Scientist: The target is the UPF0346 protein LAR_0745 from Limosilactobacillus reuteri subsp. reuteri: MRMSFYQFLMTQRNPNSADEVQQFANNAFFDTTFPKHSEDFDEISHYLEENADYLPSMTIFDEAWQRYIDAMN

The starting design is a 73-residue minibinder: SPVEEAIKGFSAEELEEAIKEVKARKLRLTRVKRALVKAGEGPELIYRIDKLERIASALISILKTRKAELAAQ

Predicted complex (target, then binder):
Amino acid sequence: MRMSFYQFLMTQRNPNSADEVQQFANNAFFDTTFPKHSEDFDEISHYLEENADYLPSMTIFDEAWQRYIDAMN
Amino acid sequence: SPVEEAIKGFSAEELEEAIKEVKARKLRLTRVKRALVKAGEGPELIYRIDKLERIASALISILKTRKAELAAQ
């Protein structure tokens, strides 16, 4: 695996996009406590549930995770 | 907006308590939604719970914005 989830997410940043995964990426860029080296879905999920006020719904994270997994194939 | 008018008189302490309460309720909705997805439930119920999660997120945003306005006064 060449990239952590956070590294992948940062490739998705696009300030002018209506795509919710890209908006998640835009906001997560400023989240200094994000577990940037984690590759553990459950660890990142629990972090986001507790700390990511910028994330309207965990469905957005679930889609971002699927894009991450797909990109590694 | 009606929400902004309703909370206009809240103190910083009341805003903080409201934020904590709405965040706790949002987390419960997230946990129920993810459990239903895992159980293979149909999309209608999951969609309705996702909408409530998003409404809670919007309310948190409004409360935080008002709290920040008071801190800047």

Where do they meet?

Colleague: Binder helices 2 and 3 cover the target's Pro56, Ser57, Met58 and Thr59, while their lysines and arginines pair with its Glu20, Glu49, Asp53 and Asp62. Every structure and binding effect we discuss is computed, not measured.

Scientist: Would Thr30→Ser with Lys33→Tyr hurt the binder's grip?

Colleague: No, it should help greatly, and this becomes the current lead. Lys33 hydrogen-bonds to target Ser57 and Thr59, whereas tyrosine lies against Met58, Thr59 and Asp62 and hydrogen-bonds to Asp62. Binder position 30 loses most of its contact with target Met58. The ring plausibly drives the gain, but the changes come together.

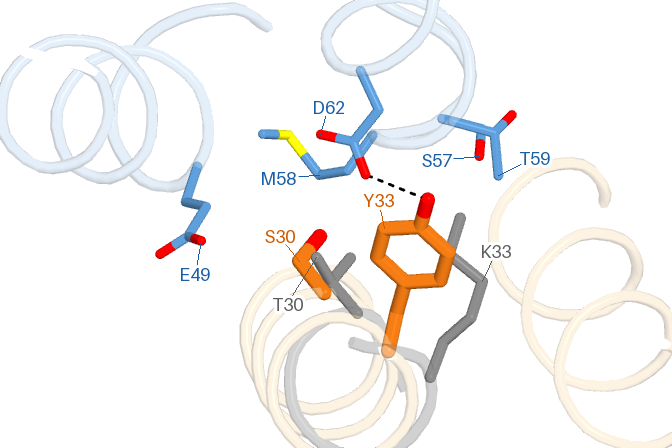
Lys33→Tyr and Thr30→Ser, with old side chains gray and new ones orange, beside target Glu49, Met58, Thr59 and Asp62 in blue. Throughout, dashed lines are the polar contacts of just the one model drawn; the description keeps to bonds found in a majority of the models.

Scientist: Is the variant with Tyr33→Arg, Asp50→Ser and Arg54→Gln tighter or looser than that lead?

Colleague: Far looser, by prediction. It removes the ring, Asp50's hydrogen bonds to target Ser57 and Thr59, and Arg54's salt bridge to target Glu20. No reliable pose shows what replaces them.

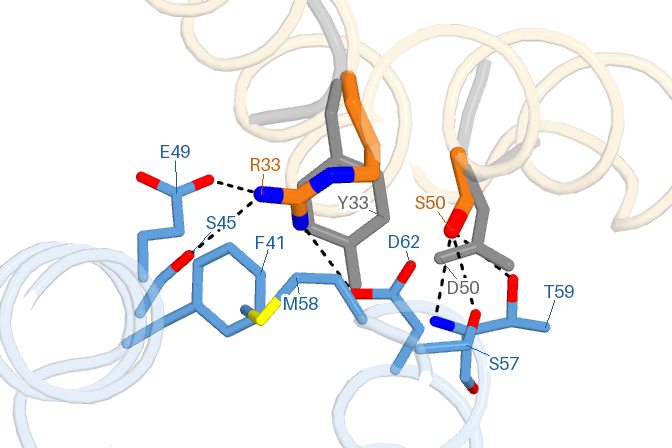
Tyr33→Arg and Asp50→Ser near target Ser57, Met58, Thr59 and Asp62, with the old binder overlaid on the new pose.

Scientist: Which way does binding move with Asp50→Ser and Glu53→Asp?

Colleague: Sharply downward in the model. Ser50 bonds to target Ser57 but lets go of Thr59. Glu53 hydrogen-bonds to the target's Met58 backbone, while the shorter aspartate only grazes that stretch here.

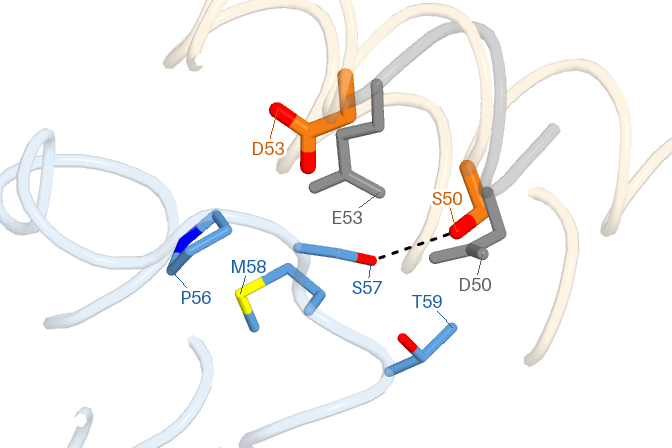
Glu53→Asp and Asp50→Ser beside target Pro56 through Thr59.

Scientist: Would Ser30→Leu with Asp50→Trp hurt?

Colleague: Yes, it's predicted to hurt badly. Leucine gains packing against target Met58, and tryptophan holds Thr59 but not Ser57. Binder Lys23, Lys26 and Leu27 all lose contacts, so the added bulk may displace helix 2.

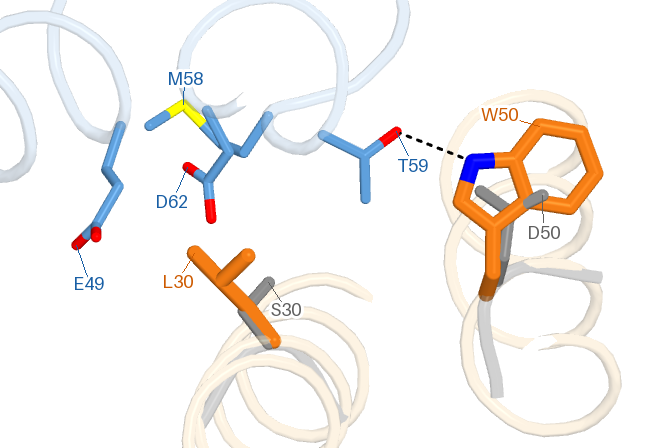
Asp50→Trp and Ser30→Leu near target Glu49, Met58 and Thr59, with the old binder overlaid on the new pose.

Scientist: Is Glu53→Met tighter or looser?

Colleague: Tighter, the prediction says, so it joins the current lead. Methionine still rests on target Ser57 and trades the hydrogen bond with Met58's backbone for packing against that residue. A flexible nonpolar chain probably suits this spot better than a negative charge.

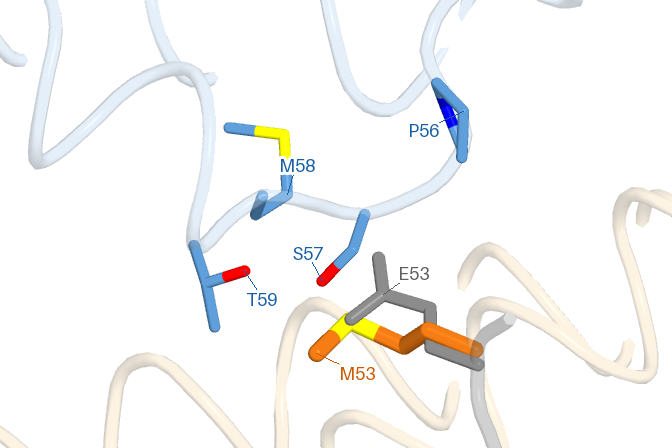
Glu53→Met beside target Ser57 and Met58.

Scientist: Where does binding go with Gly42→Ser, Met53→Asp and Ser61→Asp?

Colleague: Steeply downward, as computed. Aspartate at 53 restores the backbone bond to target Met58 but gives up the packing. Binder positions 42 and 61 make no lasting contact, though extra negative charge may be unwelcome near this acidic site.

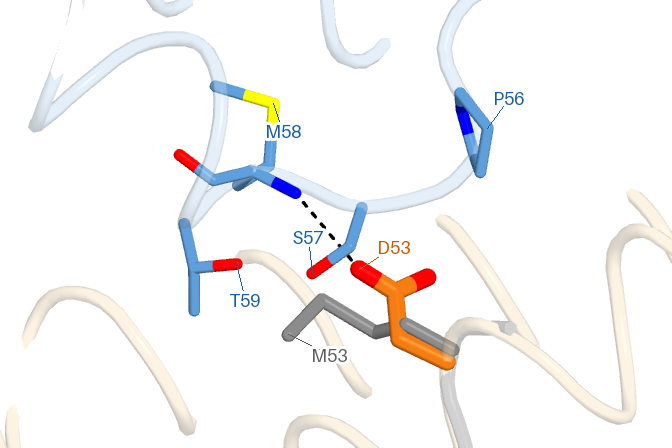
Met53→Asp beside target Ser57 and Met58.

Scientist: Would Asp50→His, Met53→Thr and Ser57→Leu weaken binding?

Colleague: Yes, a large loss is expected. The original side chains all hold the target's Pro56 to Thr59 stretch. The variant can't be placed with confidence, so its contacts don't identify a culprit.

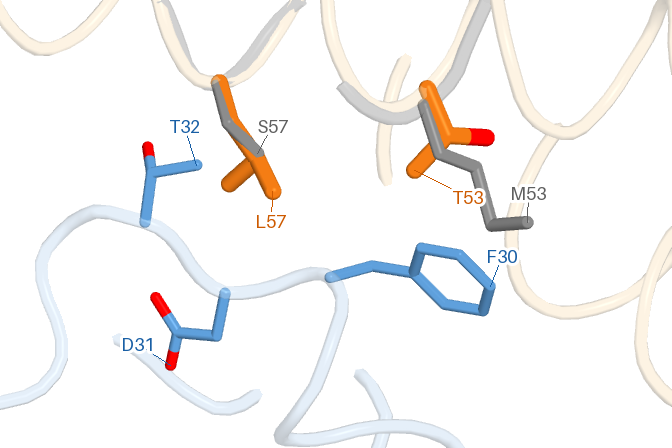
Ser57→Leu and Met53→Thr near target Phe30, Asp31 and Thr32, with the old binder overlaid on the new pose.

Scientist: Tighter or looser with Lys23→Arg, Tyr33→Arg and Lys64→Ala?

Colleague: Much looser in the model. Arg23 keeps a salt bridge to target Asp53, while Ala64 loses one. Arg33 pairs with target Asp62, but binder Arg34 loses its own bridge there and its contact with target Phe41.

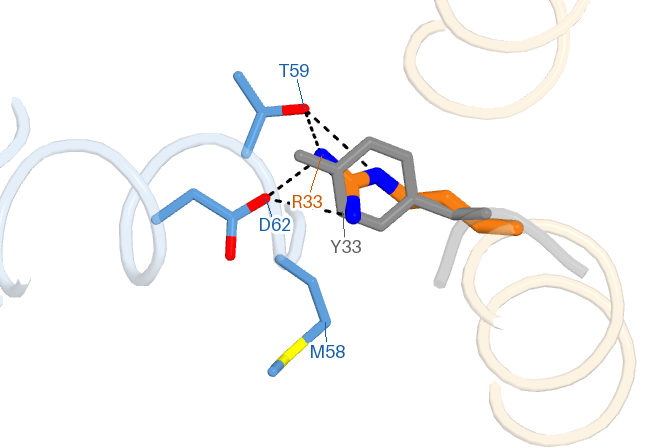
Tyr33→Arg beside target Met58, Thr59 and Asp62.

Scientist: Which direction with Arg34→Tyr and Arg54→Trp?

Colleague: Far downward, by prediction. These arginines pair with target Asp62 and Glu20 respectively, and aromatic rings can't form salt bridges. That is a plausible cause, though the new pose is uncertain.

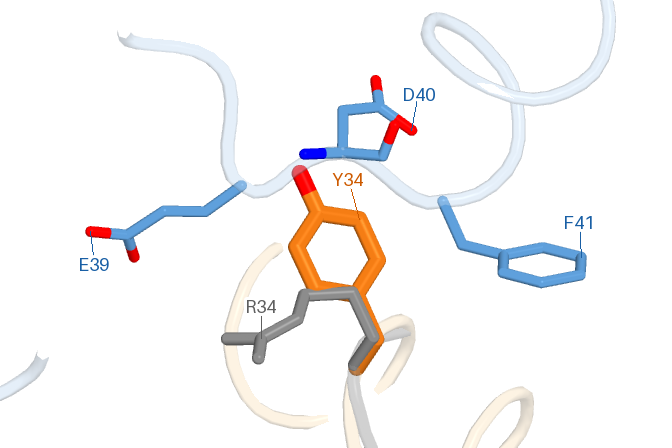
Arg34→Tyr near target Glu39, Asp40 and Phe41, with the old binder overlaid on the new pose.

Scientist: Would Tyr33→Arg with Ser57→Asp hurt?

Colleague: Yes, it should hurt severely. Besides the ring, it removes a serine that sits against target Pro56 and bonds to its backbone. No dependable arrangement emerges for the replacements.

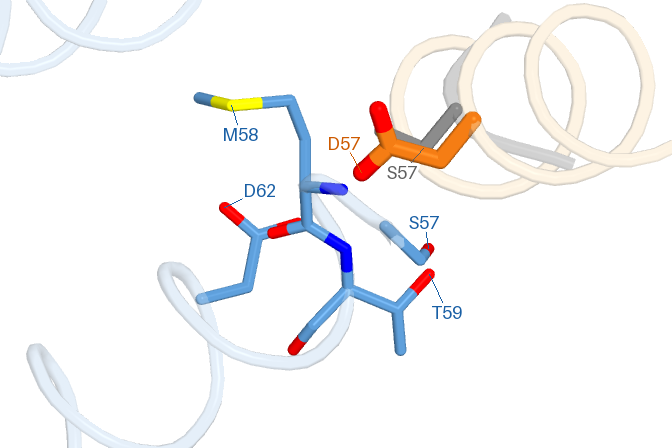
Ser57→Asp with target Ser57, Met58, Thr59 and Asp62, the old binder overlaid on the new pose.

Scientist: Is Leu27→Asn with Met53→Val tighter or looser than the current lead?

Colleague: Looser, as modelled. Leucine rests on target Glu49, whereas asparagine turns to Glu50 and bonds to its backbone. Valine only brushes target Pro56 and Ser57, and seems too short to reach Met58.

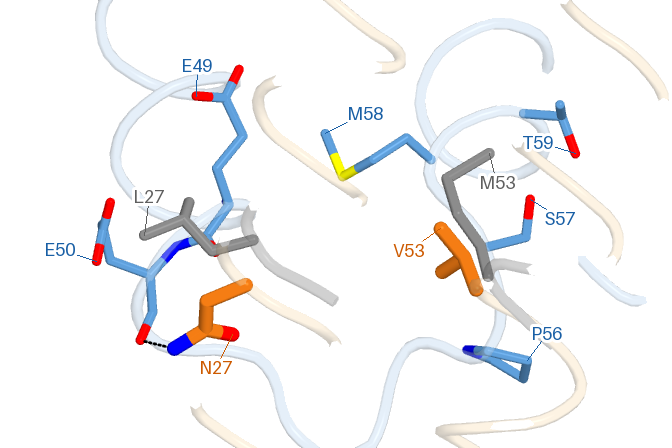
Met53→Val and Leu27→Asn beside target Glu49, Glu50 and Pro56 through Thr59.

Scientist: And which way with Leu27→His alone?

Colleague: Downward, the prediction says. Histidine also leaves target Glu49 for Glu50, and binder Arg54 comes off target Pro56. A new salt bridge from binder Lys38 to target Asp42 doesn't compensate. Leucine may simply fit Glu49's carbon chain better.

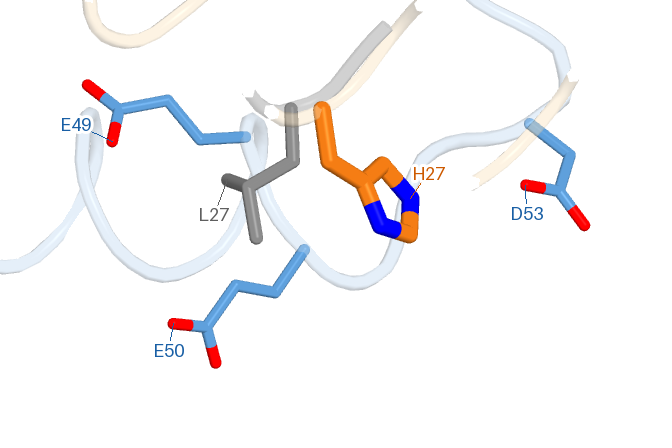
Leu27→His beside target Glu49, Glu50 and Asp53.

Scientist: Would Tyr33→Arg hurt by itself?

Colleague: Yes, it's predicted to hurt greatly. Arginine still touches target Met58, bonds to Thr59 and forms a salt bridge with Asp62. But binder Arg34 loses target Phe41, Ser45 and Asp62. The neighboring arginines appear to compete for one carboxylate, so an attractive new pairing costs an existing network.

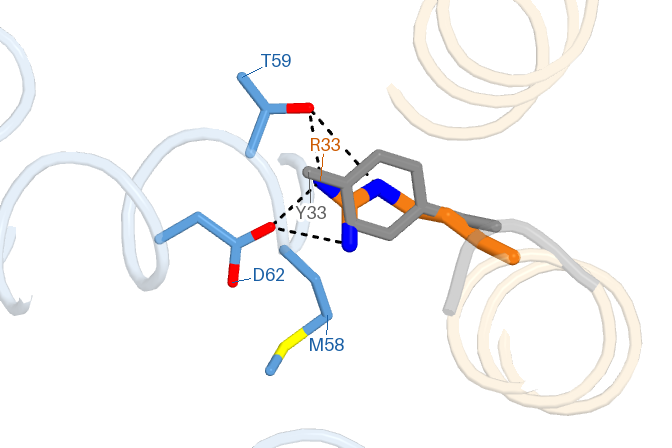
Tyr33→Arg with target Met58, Thr59 and Asp62.

Scientist: Tighter or looser with Arg31→Gln, Tyr33→Trp and Ser57→Trp?

Colleague: Far looser, as computed. Gln31 loses the salt bridge to target Glu50. Trp33 packs much like tyrosine but lacks its hydrogen bond to target Asp62. Trp57 shifts its backbone bond from target Pro56 to Asp53, and binder Met53 slips off target Met58. Any of these could contribute.

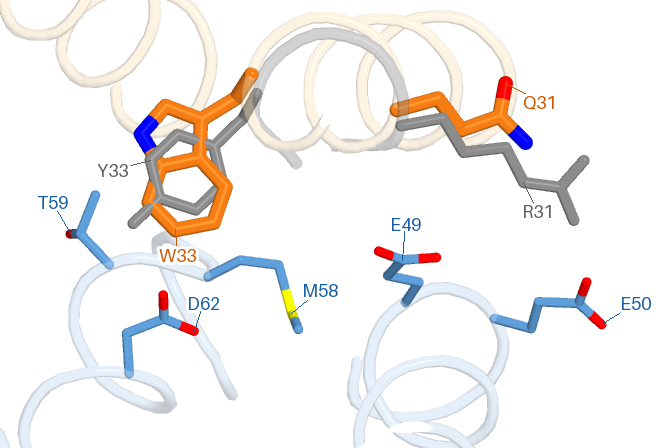
Tyr33→Trp and Arg31→Gln beside target Glu50, Met58, Thr59 and Asp62.

Scientist: Where does binding move with Phe10→Trp, Lys23→Arg and Ile55→Ser?

Colleague: Slightly upward in the model, making this the current lead. Arg23 preserves the bridge to target Asp53, and binder positions 10 and 55 have no stable target contact. Binder Lys26 and Ser57 gain bonds to the target backbone at Ala52 and Leu55 respectively, and binder Ile60 meets target Asp53. The effect may be indirect, and no single change can be credited.

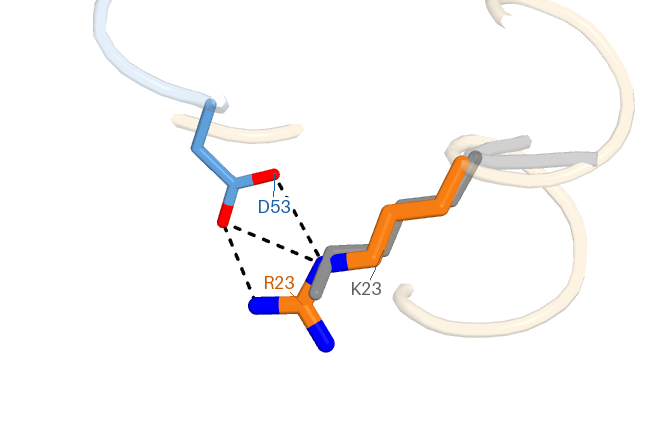
Lys23→Arg beside target Asp53.

Scientist: Would Tyr33→Asn hurt that lead?

Colleague: Yes, it's expected to. Asparagine only skims target Met58 and Thr59 and loses Asp62, while binder Arg34 leaves target Phe41 and Ser45. A small polar group apparently can't replace the ring's surface and reach.

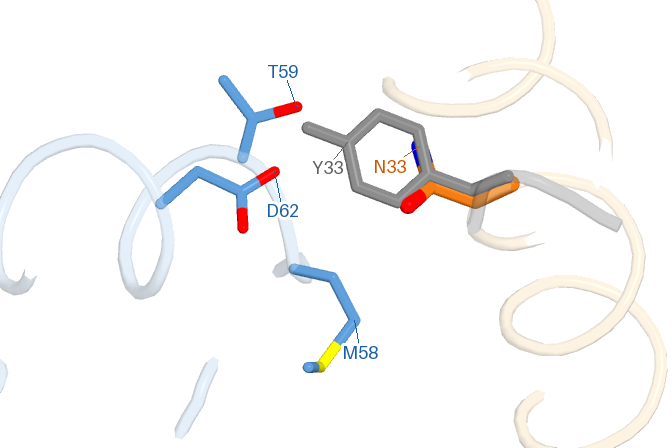
Tyr33→Asn beside target Met58, Thr59 and Asp62.

Scientist: Which direction with Lys26→Ile, Ser30→His and Asp50→Thr?

Colleague: Strongly downward, by prediction. Isoleucine can't make lysine's bonds to the target's Ala52 and Leu55 backbone, histidine may crowd target Glu49, and threonine may not hold target Ser57 and Thr59. Without a trustworthy pose, these remain guesses.

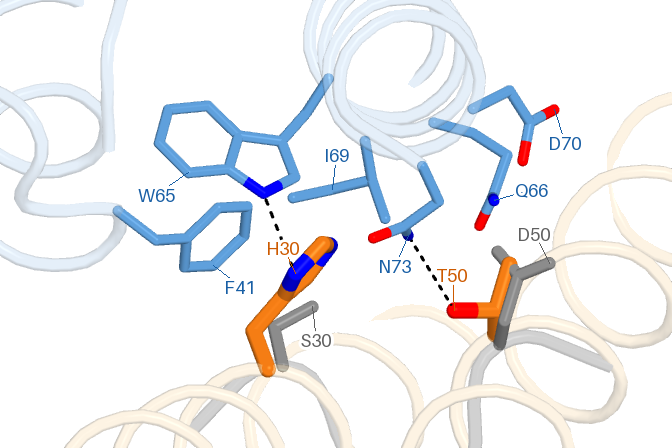
Asp50→Thr and Ser30→His near target Phe41, Trp65, Gln66 and Ile69, with the old binder overlaid on the new pose.

Scientist: Which design comes out best overall?

Colleague: The one carrying Phe10→Trp, Lys23→Arg, Thr30→Ser, Lys33→Tyr, Glu53→Met and Ile55→Ser. Its interface is confidently modelled, and it is predicted to bind far better than the start: SPVEEAIKGWSAEELEEAIKEVRARKLRLSRVYRALVKAGEGPELIYRIDKLMRSASALISILKTRKAELAAQ

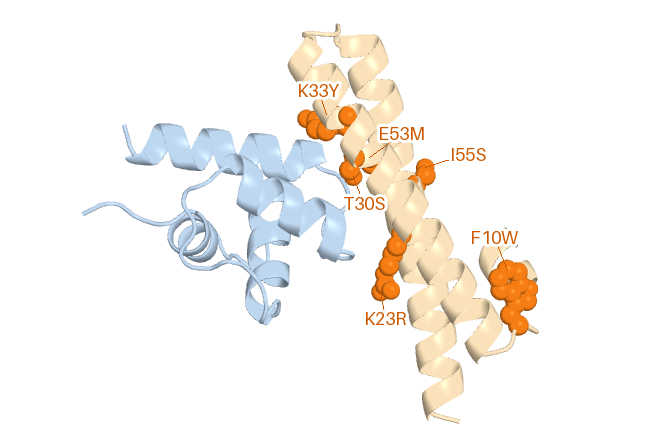
The final complex, with the target pale blue, the binder pale orange and side chains that differ from the start as orange spheres.

Scientist: So what does this target want from a binder?

Colleague: The predictions favor packing around target Met58, from a tyrosine at binder position 33 that also bonds to target Asp62, and a long nonpolar methionine at 53. They also favor leucine at 27 against target Glu49. Single changes support those three choices.

Less directly, they favor a small residue at 30, with binder Lys26, Asp50 and Ser57 hydrogen-bonding along the target's Ala52 to Thr59 stretch. Positive side chains at binder positions 23, 31, 34, 54 and 64 meet the surrounding acids.

They disfavor arginine or asparagine at 33 and histidine at 27. Short side chains at 53, bulk at 30 or 57, and replacing Asp50 also look risky, though that evidence comes only from combined changes.